# Nanobody mutations at a helical surface of DnaJ-like subfamily C member 7

The target was DnaJ-like subfamily C member 7 from Fabaceae, and the sequence used may represent a single domain. The site was a largely helical surface with both charged and nonpolar side chains, and the binder was a 112-residue nanobody (VHH). All structures were modeled, and every effect on binding should be read as a prediction.

Target sequence: MATIVHNMKAYCVGRELVEKLKKAIDRGNQAYKDGDLSKAEDFYTLGINSVPPSERPGCWIKPLLQCYSNRRTTRMGFGRIREALGDCLMAAALDP

Starting nanobody: EVQLVESGGGLVQAGGSLRLSCVASGITLSDNTLAWYRQPPGNERDWVATIFKSATEYADSVKGRFTVSRDNAKNTLYLQMNSLEPEDTATYYCWDDNNDIWGQGTLVTVSS

Here is the predicted structure of the unmutated complex.
């Protein structure tokens, strides 16, 4: 029983990455509500940068997509259309 | 050659404070995502804190006690550690995510 339960816990790859991403999203969202678009962008970027390019897919995919989506919205608020498009393309690559 | 060198570790009593430094050479840290990790004796490496520009984030176990910062003029990353507990005993490493390089580590021992 314990061995089976232990093996089933291994199915959720990237729990540490999920924590890092959710913290970044929460801080970025707060900065966005406060009107500090620069700080919001920095927090979403901190979250995105927490995921190594070679990391295998896992539980962290959804919050990573949220970081890209929120950064896109923030960048649109700055008028940085080219950078926002880049975020949209990265999100599309992760969730075709 | 790109290098990260940690310093400031040592023996401290519980409740005490230490400031760790991580000096970079061969790169400029100002735009990089930087982090502190720690490896307690006989255990896996754990994330401690991350900094990118003005954004900082901390593991729950150190939030409110530790502060990560950088001094771009000195090309140095810092970790201010307050209210230290024996569970904070570990080798502390700085990490540059952009270049995927680690420092050699500095040992912090917190005695009860």
């Amino acid at each position: 029983m314990a061995t089976i339960v232990h093996n089933m816990k291994a199915y959720c790859v990237g729990r540490e990455l999920v924590e890092k991403l959710k913290k970044a999203i929460d801080r970025g969202n707060q900065a966005y509500k406060d009107g500090d678009l620069s700080k919001a962008e920095d927090f979403y970027t901190l979250g995105i940068n927490s995921v190594p390019p070679s990391e295998r897919p896992g539980c962290w995919i959804k919050p990573l997509l949220q970081c890209y989506s929120n950064r896109r919205t923030t960048r649109m608020g700055f008028g940085r259309i080219r950078e926002a498009l880049g975020d949209c393309l990265m999100a599309a690559a992760l969730d075709p | 050659e790109v290098q990260l060198v940690e310093s400031g570790g040592g023996l401290v009593q519980a409740g005490g404070s230490l400031r760790l430094s991580c000096v970079a050479s061969g790169i400029t840290l100002s735009d990089n995502t930087l982090a502190w990790y720690r490896q307690p004796p006989g255990n896996e490496r754990d994330w401690v804190a991350t900094i990118f520009k003005s954004a900082t984030e901390y593991a729950d176990s150190v939030k409110g006690r530790f502060t990560v910062s950088r001094d771009n003029a000195k090309n140095t990353l810092y970790l201010q550690m307050n209210s230290l507990e024996p569970e904070d005993t570990a080798t502390y490493y700085c990490w540059d995510d952009n270049n995927d390089i680690w420092g050699q580590g500095t040992l912090v021992t917190v005695s009860s």

Residues are numbered sequentially along each chain, without an antibody numbering scheme. Initially, nanobody CDR2 lay across target D42, F43, T45 and L46 and reached K23 and R27. In CDR1, T33 hydrogen-bonded to target N49, while the framework met target K20 and K23. Each design added mutations to the baseline, the best nanobody up to that point.

## CDR2 and the surface around target L46

The F52H/A55W design, set against the starting baseline, was predicted to be a much weaker binder. In CDR2, F52 had rested on target D42, T45 and L46, and A55 on target D42, F43 and L46. The variant could not be placed reliably, so its contacts are unknown. A more polar ring at 52 or crowding by tryptophan at 55 could each have been responsible.

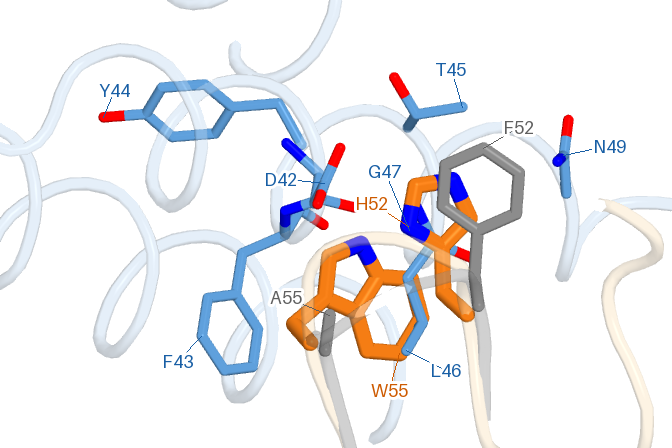
A55W and F52H laid onto the earlier pose near target D42, F43, T45 and L46, with old side chains gray, new ones orange and target residues blue. Dashes in these pictures mark polar contacts in a single prediction; only those that persist from model to model count as bonds in the text.

The main effect of A55V/E57L was to strengthen the predicted interaction, and this design became the baseline. V55 contacted target K39, D42 and F43. Leucine at 57 gave up the glutamate's salt bridge to target R27 but spread across K23, A24, R27, F43 and L46. The pose shifted, costing the T33 contacts with target N49 and the S54 hydrogen bond to target D42. Nonpolar burial between the helices plausibly outweighed these losses, although neither mutation was tested alone.

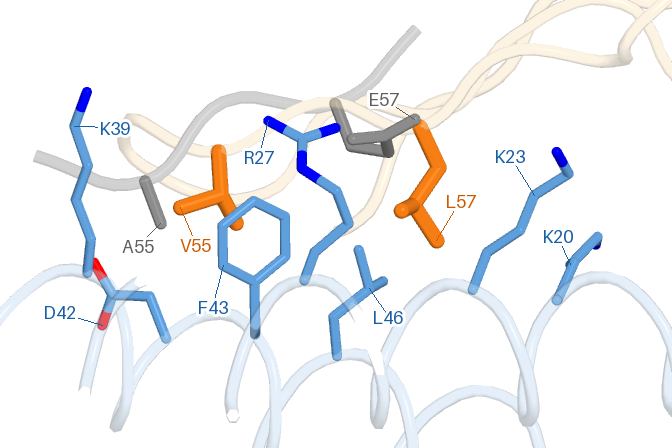
E57L and A55V with target K23, R27, K39, D42, F43 and L46.

The V55I/L57Q design probably bound far less strongly, according to the model, and was set aside. I55 traded target K39 for L46. Q57 hydrogen-bonded to the backbone of target K20 and A24 but no longer touched R27 or F43. In the shifted pose, T33 regained target N49, whereas W47 left target K23 and K53 left target D42. The new hydrogen bonds apparently did not compensate for the lost packing.

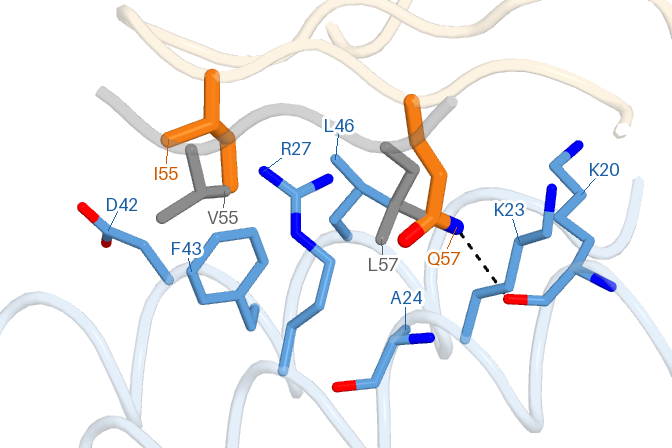
L57Q and V55I with target K20, A24, R27, F43 and L46.

## CDR3, CDR2 and the helix bearing target N49

F52N/D97W was flagged for a large predicted loss of affinity and was dropped. Asparagine removed the ring covering target D42, T45 and L46, while tryptophan replaced a CDR3 aspartate that had only grazed target N49. No dependable complex emerged, leaving the cause unresolved.

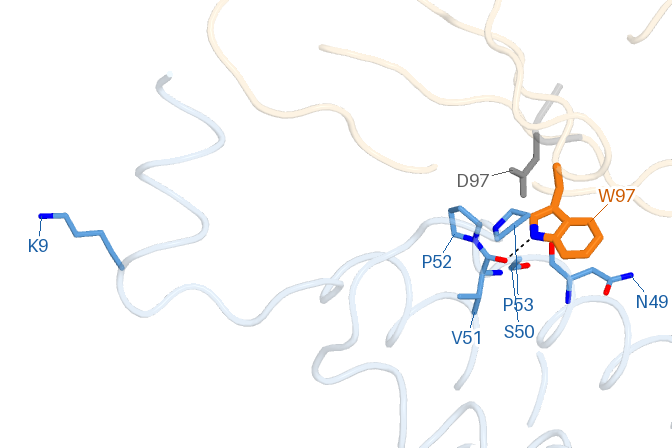
D97W near target N49, S50, P52 and P53.

Set against the baseline, T56V/L57Y was a much weaker binder in the model and was not kept. The T56 backbone had hydrogen-bonded to target R27, and L57 had sat beside target A24, F43 and L46. The variant's placement was uncertain. Tyrosine may have been too large for the space that leucine occupied, but an effect of V56 could not be excluded.

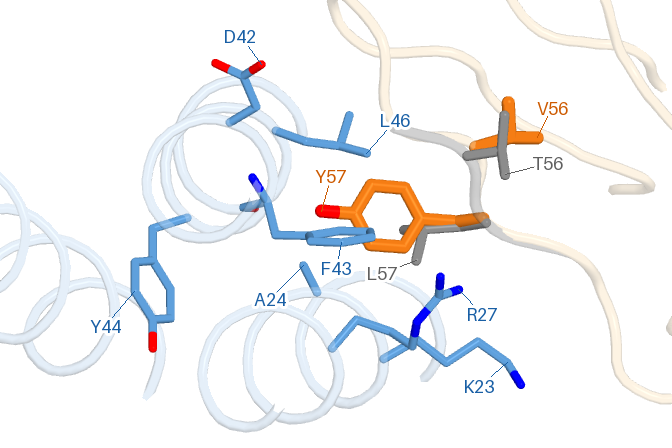
L57Y and T56V laid onto the earlier pose near target K23, A24, R27, F43 and L46.

D97Q/N99S strengthened the computed interaction, and both CDR3 mutations entered the baseline. Where aspartate had made marginal contact, Q97 hydrogen-bonded to the backbone of target N49. Unlike a carboxylate, the neutral amide can donate a hydrogen bond, which may have suited the end of this helix. Position 99 had no persistent target contact before or after, so any contribution from it was unexplained.

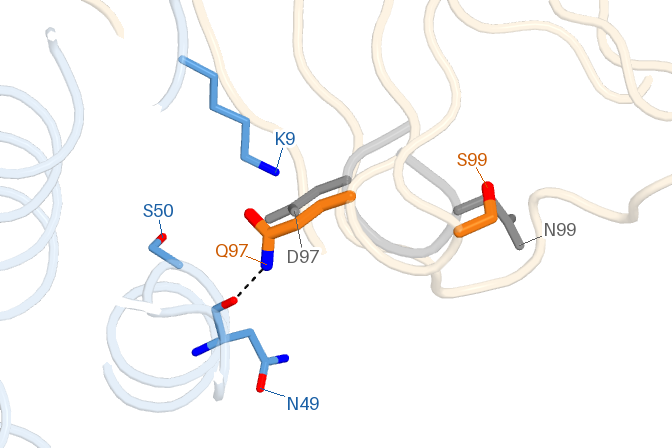
D97Q and N99S with target K9, N49 and S50.

V55T/A59Y was expected to bind less strongly, and the baseline stood. T55 retained target D42 and F43 but lost K39, and neighboring K53 lost its packing against target D42. Framework-adjacent A59 had brushed target E19, whereas Y59 found no lasting partner. Exchanging a valine methyl for a hydroxyl may have been unfavorable beside the ring of target F43.

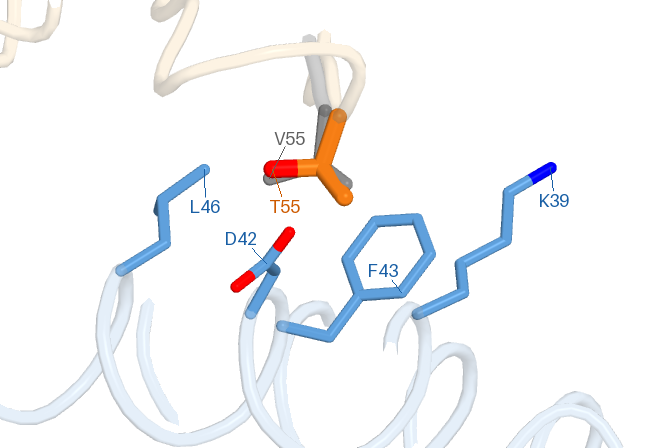
V55T with target K39, D42, F43 and L46.

T56I/Q97S was flagged for a predicted gain in affinity and became the new baseline. I56 lost the backbone hydrogen bond to target R27 and only skimmed R27, F43 and L46. S97 kept the hydrogen bond to the target N49 backbone and also packed against that residue. T33 recovered its contacts with target N49, and the W47 backbone bonded to target E16, while the Y37 bond to target E16 and a K53 salt bridge to target D42 disappeared. The shorter serine may have let the nanobody settle closer around N49.

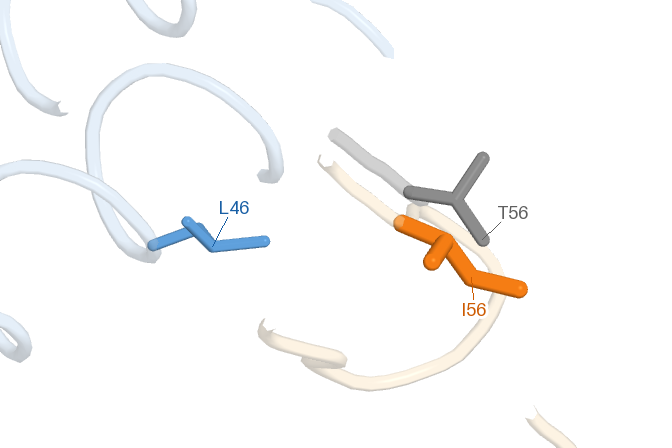
T56I beside target L46.

## The central patch and its neighbors

The F52L/L57F design, compared with this baseline, was computed to be a far weaker binder and was discarded. L52 still contacted target D42, T45 and L46. F57 touched target K20, A24 and L46 but relinquished K23, R27 and F43. The pose moved, creating some contacts but breaking those of Y37 with target K20 and of W47 with target E16 and K23. As with tyrosine, an aromatic ring at 57 may have fitted poorly.

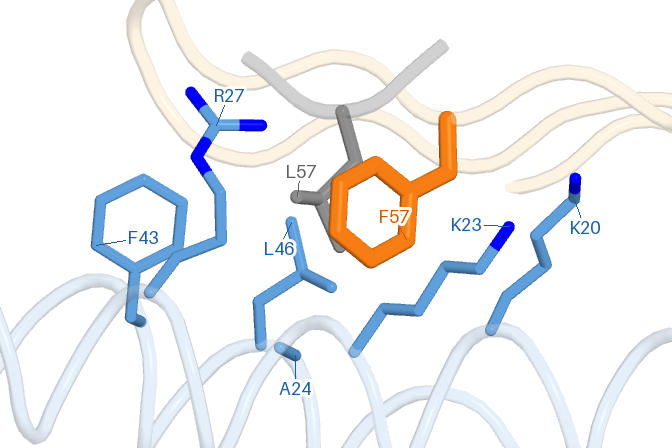
L57F with target K20, K23, A24, R27, F43 and L46.

T50M/S97G greatly weakened the predicted interaction and was not adopted. Threonine at 50 in CDR2 had contacted target L46, and methionine extended to target K20 and S50 as well. G97 lost its hold on target N49, and W47 lost target E16. The longer side chain may have wedged the surfaces apart, or removing the serine may have loosened CDR3.

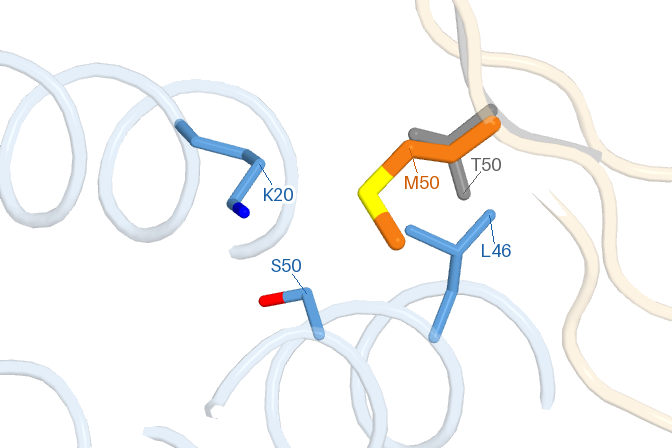
T50M with target K20, L46 and S50.

T50L/V55E probably bound less strongly, by the modeling, and was also left behind. Like methionine, L50 reached target K20, L46 and S50. E55 lay against target K39 and F43 but brought a negative charge close to target D42. K53 lost contact with that aspartate, although W47 gained contacts with target E19. Charge repulsion was a plausible cause, possibly compounded by the extra bulk at 50.

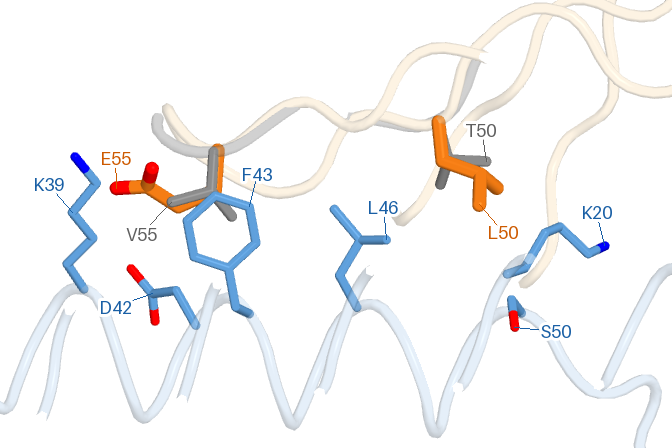
V55E and T50L with target K20, K39, D42, F43, L46 and S50.

T33A/S97Q was flagged for a large predicted loss and was not retained. Alanine removed both the hydrogen bond and the packing between CDR1 and target N49. Q97 still bonded to the N49 backbone but lacked serine's packing. W95 lost target S50 and W47 its bond to target E16, despite new bonds from Y37 to target E16 and from I56 to target R27. Both mutations thinned the contacts around N49, which may explain the size of the effect.

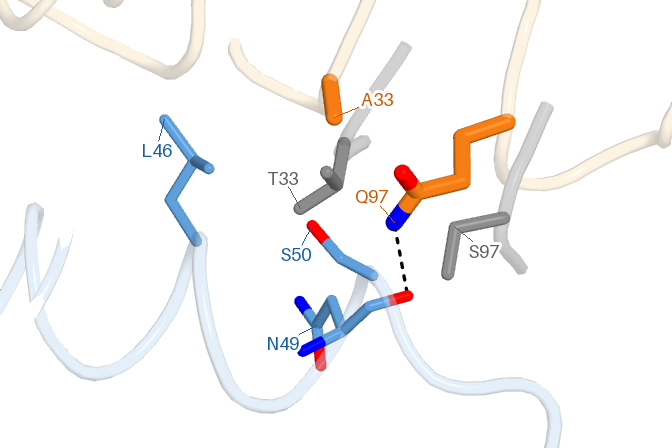
S97Q and T33A with target L46, N49 and S50.

Relative to the baseline, I51F/K53H was predicted to be a much weaker binder and was dropped. In CDR2, I51 had only lightly touched target L46, and K53 had lain against target D42. The model gave no trustworthy binding mode. Position 51 usually faces into the nanobody, so phenylalanine may have distorted the loop, while histidine would largely have removed a positive charge near D42.

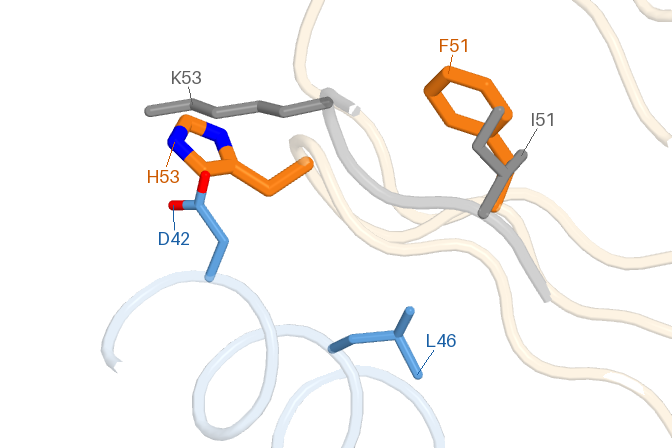
K53H and I51F laid onto the earlier pose near target D42 and L46.

F52Y/I56T left the predicted interaction essentially unchanged, and the baseline was kept. Y52 covered target D42, T45 and L46 as phenylalanine had, suggesting that the ring tolerated an added hydroxyl. T56, like isoleucine, only grazed target R27, F43 and L46. S97 lost its hydrogen bond to the target N49 backbone without an evident net penalty.

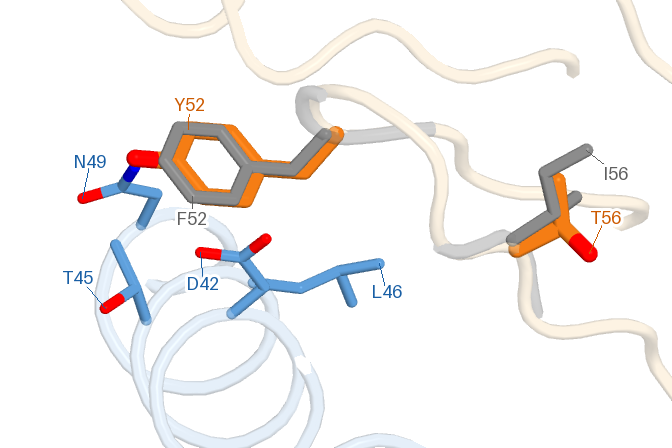
F52Y and I56T with target D42, T45, L46 and N49.

## Target R27 and the margins of the site

L57V/S97I was expected to bind about as strongly as the baseline, which stayed in place. V57 kept target K23, F43 and L46 but fell short of A24 and R27, while the I56 backbone bonded to R27. I97 merely brushed target N49 and S50, W95 lost target S50, and W47 lost its bond to target E16. A smaller aliphatic residue at 57 thus seemed acceptable, but the contacts did not explain why the other losses cost so little.

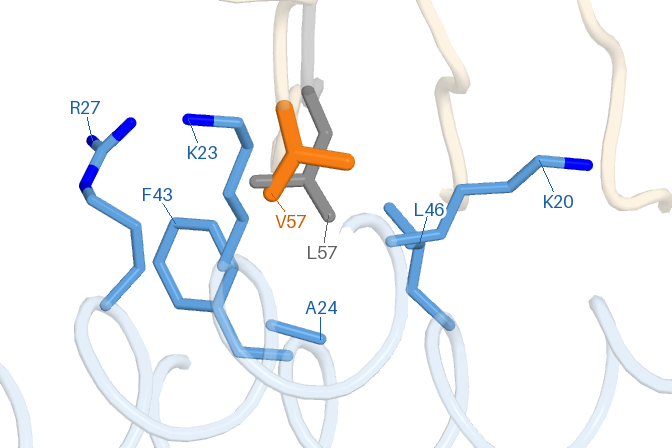
L57V with target K20, K23, A24, R27, F43 and L46.

I56R/Y58W was flagged as roughly neutral for predicted affinity and was not carried forward. R56 hydrogen-bonded to target R27 through its backbone, an interaction that needs no particular side chain. W58 remained as marginal to target K23 as tyrosine had been. K53 lost target D42, and S97 its bond to target N49. Both mutated side chains probably pointed largely away from the target.

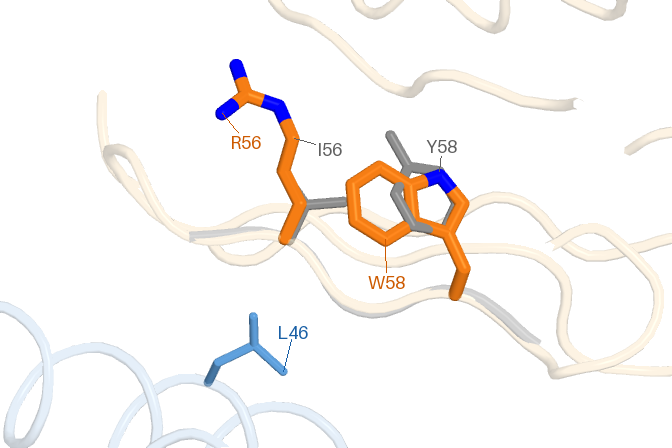
I56R and Y58W near target L46.

The I56T/D100L design was a weaker binder than the baseline in the model and was not kept. T56 made the backbone bond to target R27, and L100 in CDR3 packed against target P53, which aspartate had scarcely reached. However, W95 lost target S50, and S97 its bond to target N49. Because I56T had appeared in a neutral design, disturbance of CDR3 by L100 was a reasonable but unproven explanation.

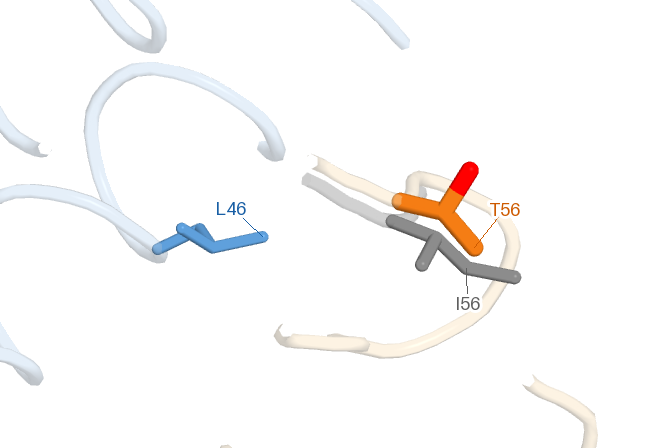
I56T beside target L46.

K53R/V55A had little net effect on the predicted interaction, so the baseline remained. R53 kept the packing against target D42 and added a salt bridge, while A55 retained target D42 and F43 but lost K39. The changes may have offset one another, or both may have been minor.

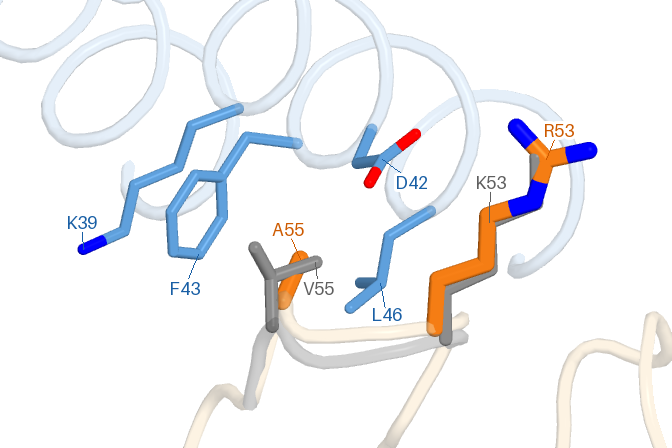
V55A and K53R with target K39, D42, F43 and L46.

## The interface as a whole

The best design was the baseline established by T56I/Q97S. It differed from the start by A55V, T56I, E57L, D97S and N99S, and was predicted to bind far better, with a confidently modeled interface.

Final nanobody: EVQLVESGGGLVQAGGSLRLSCVASGITLSDNTLAWYRQPPGNERDWVATIFKSVILYADSVKGRFTVSRDNAKNTLYLQMNSLEPEDTATYYCWDSNSDIWGQGTLVTVSS

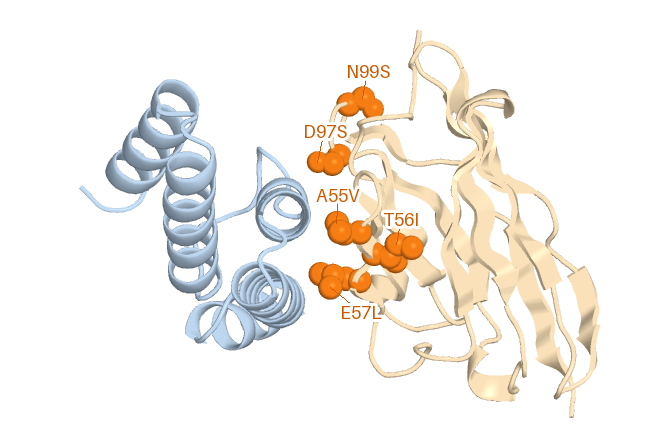
The final complex, with the target pale blue, the nanobody pale orange and side chains that differ from the start as orange spheres.

The predictions favored compact nonpolar coverage of target F43 and L46 and the adjoining helix. In the nanobody, this meant leucine or valine at 57, valine or alanine at 55, phenylalanine or tyrosine at 52, and threonine at 50. Lysine or arginine at 53 suited target D42. Around target N49, they favored T33 together with serine at 97, although isoleucine was tolerated in one pairing. Framework Y37, W47 and D60 engaged target K20, E16 and K23, and W95 met target S50, but none of these was mutated. Positions 56 and 58 appeared permissive.

The predictions disfavored designs with aromatic residues or glutamine at 57, bulky or polar residues at 55 (including a negative charge beside target D42), and longer side chains at 50. The same held for histidine, asparagine or leucine at 52, alanine at 33, glycine or tryptophan at 97, and the I51F/K53H pair. Since all mutations came in pairs, these individual preferences remain inferences.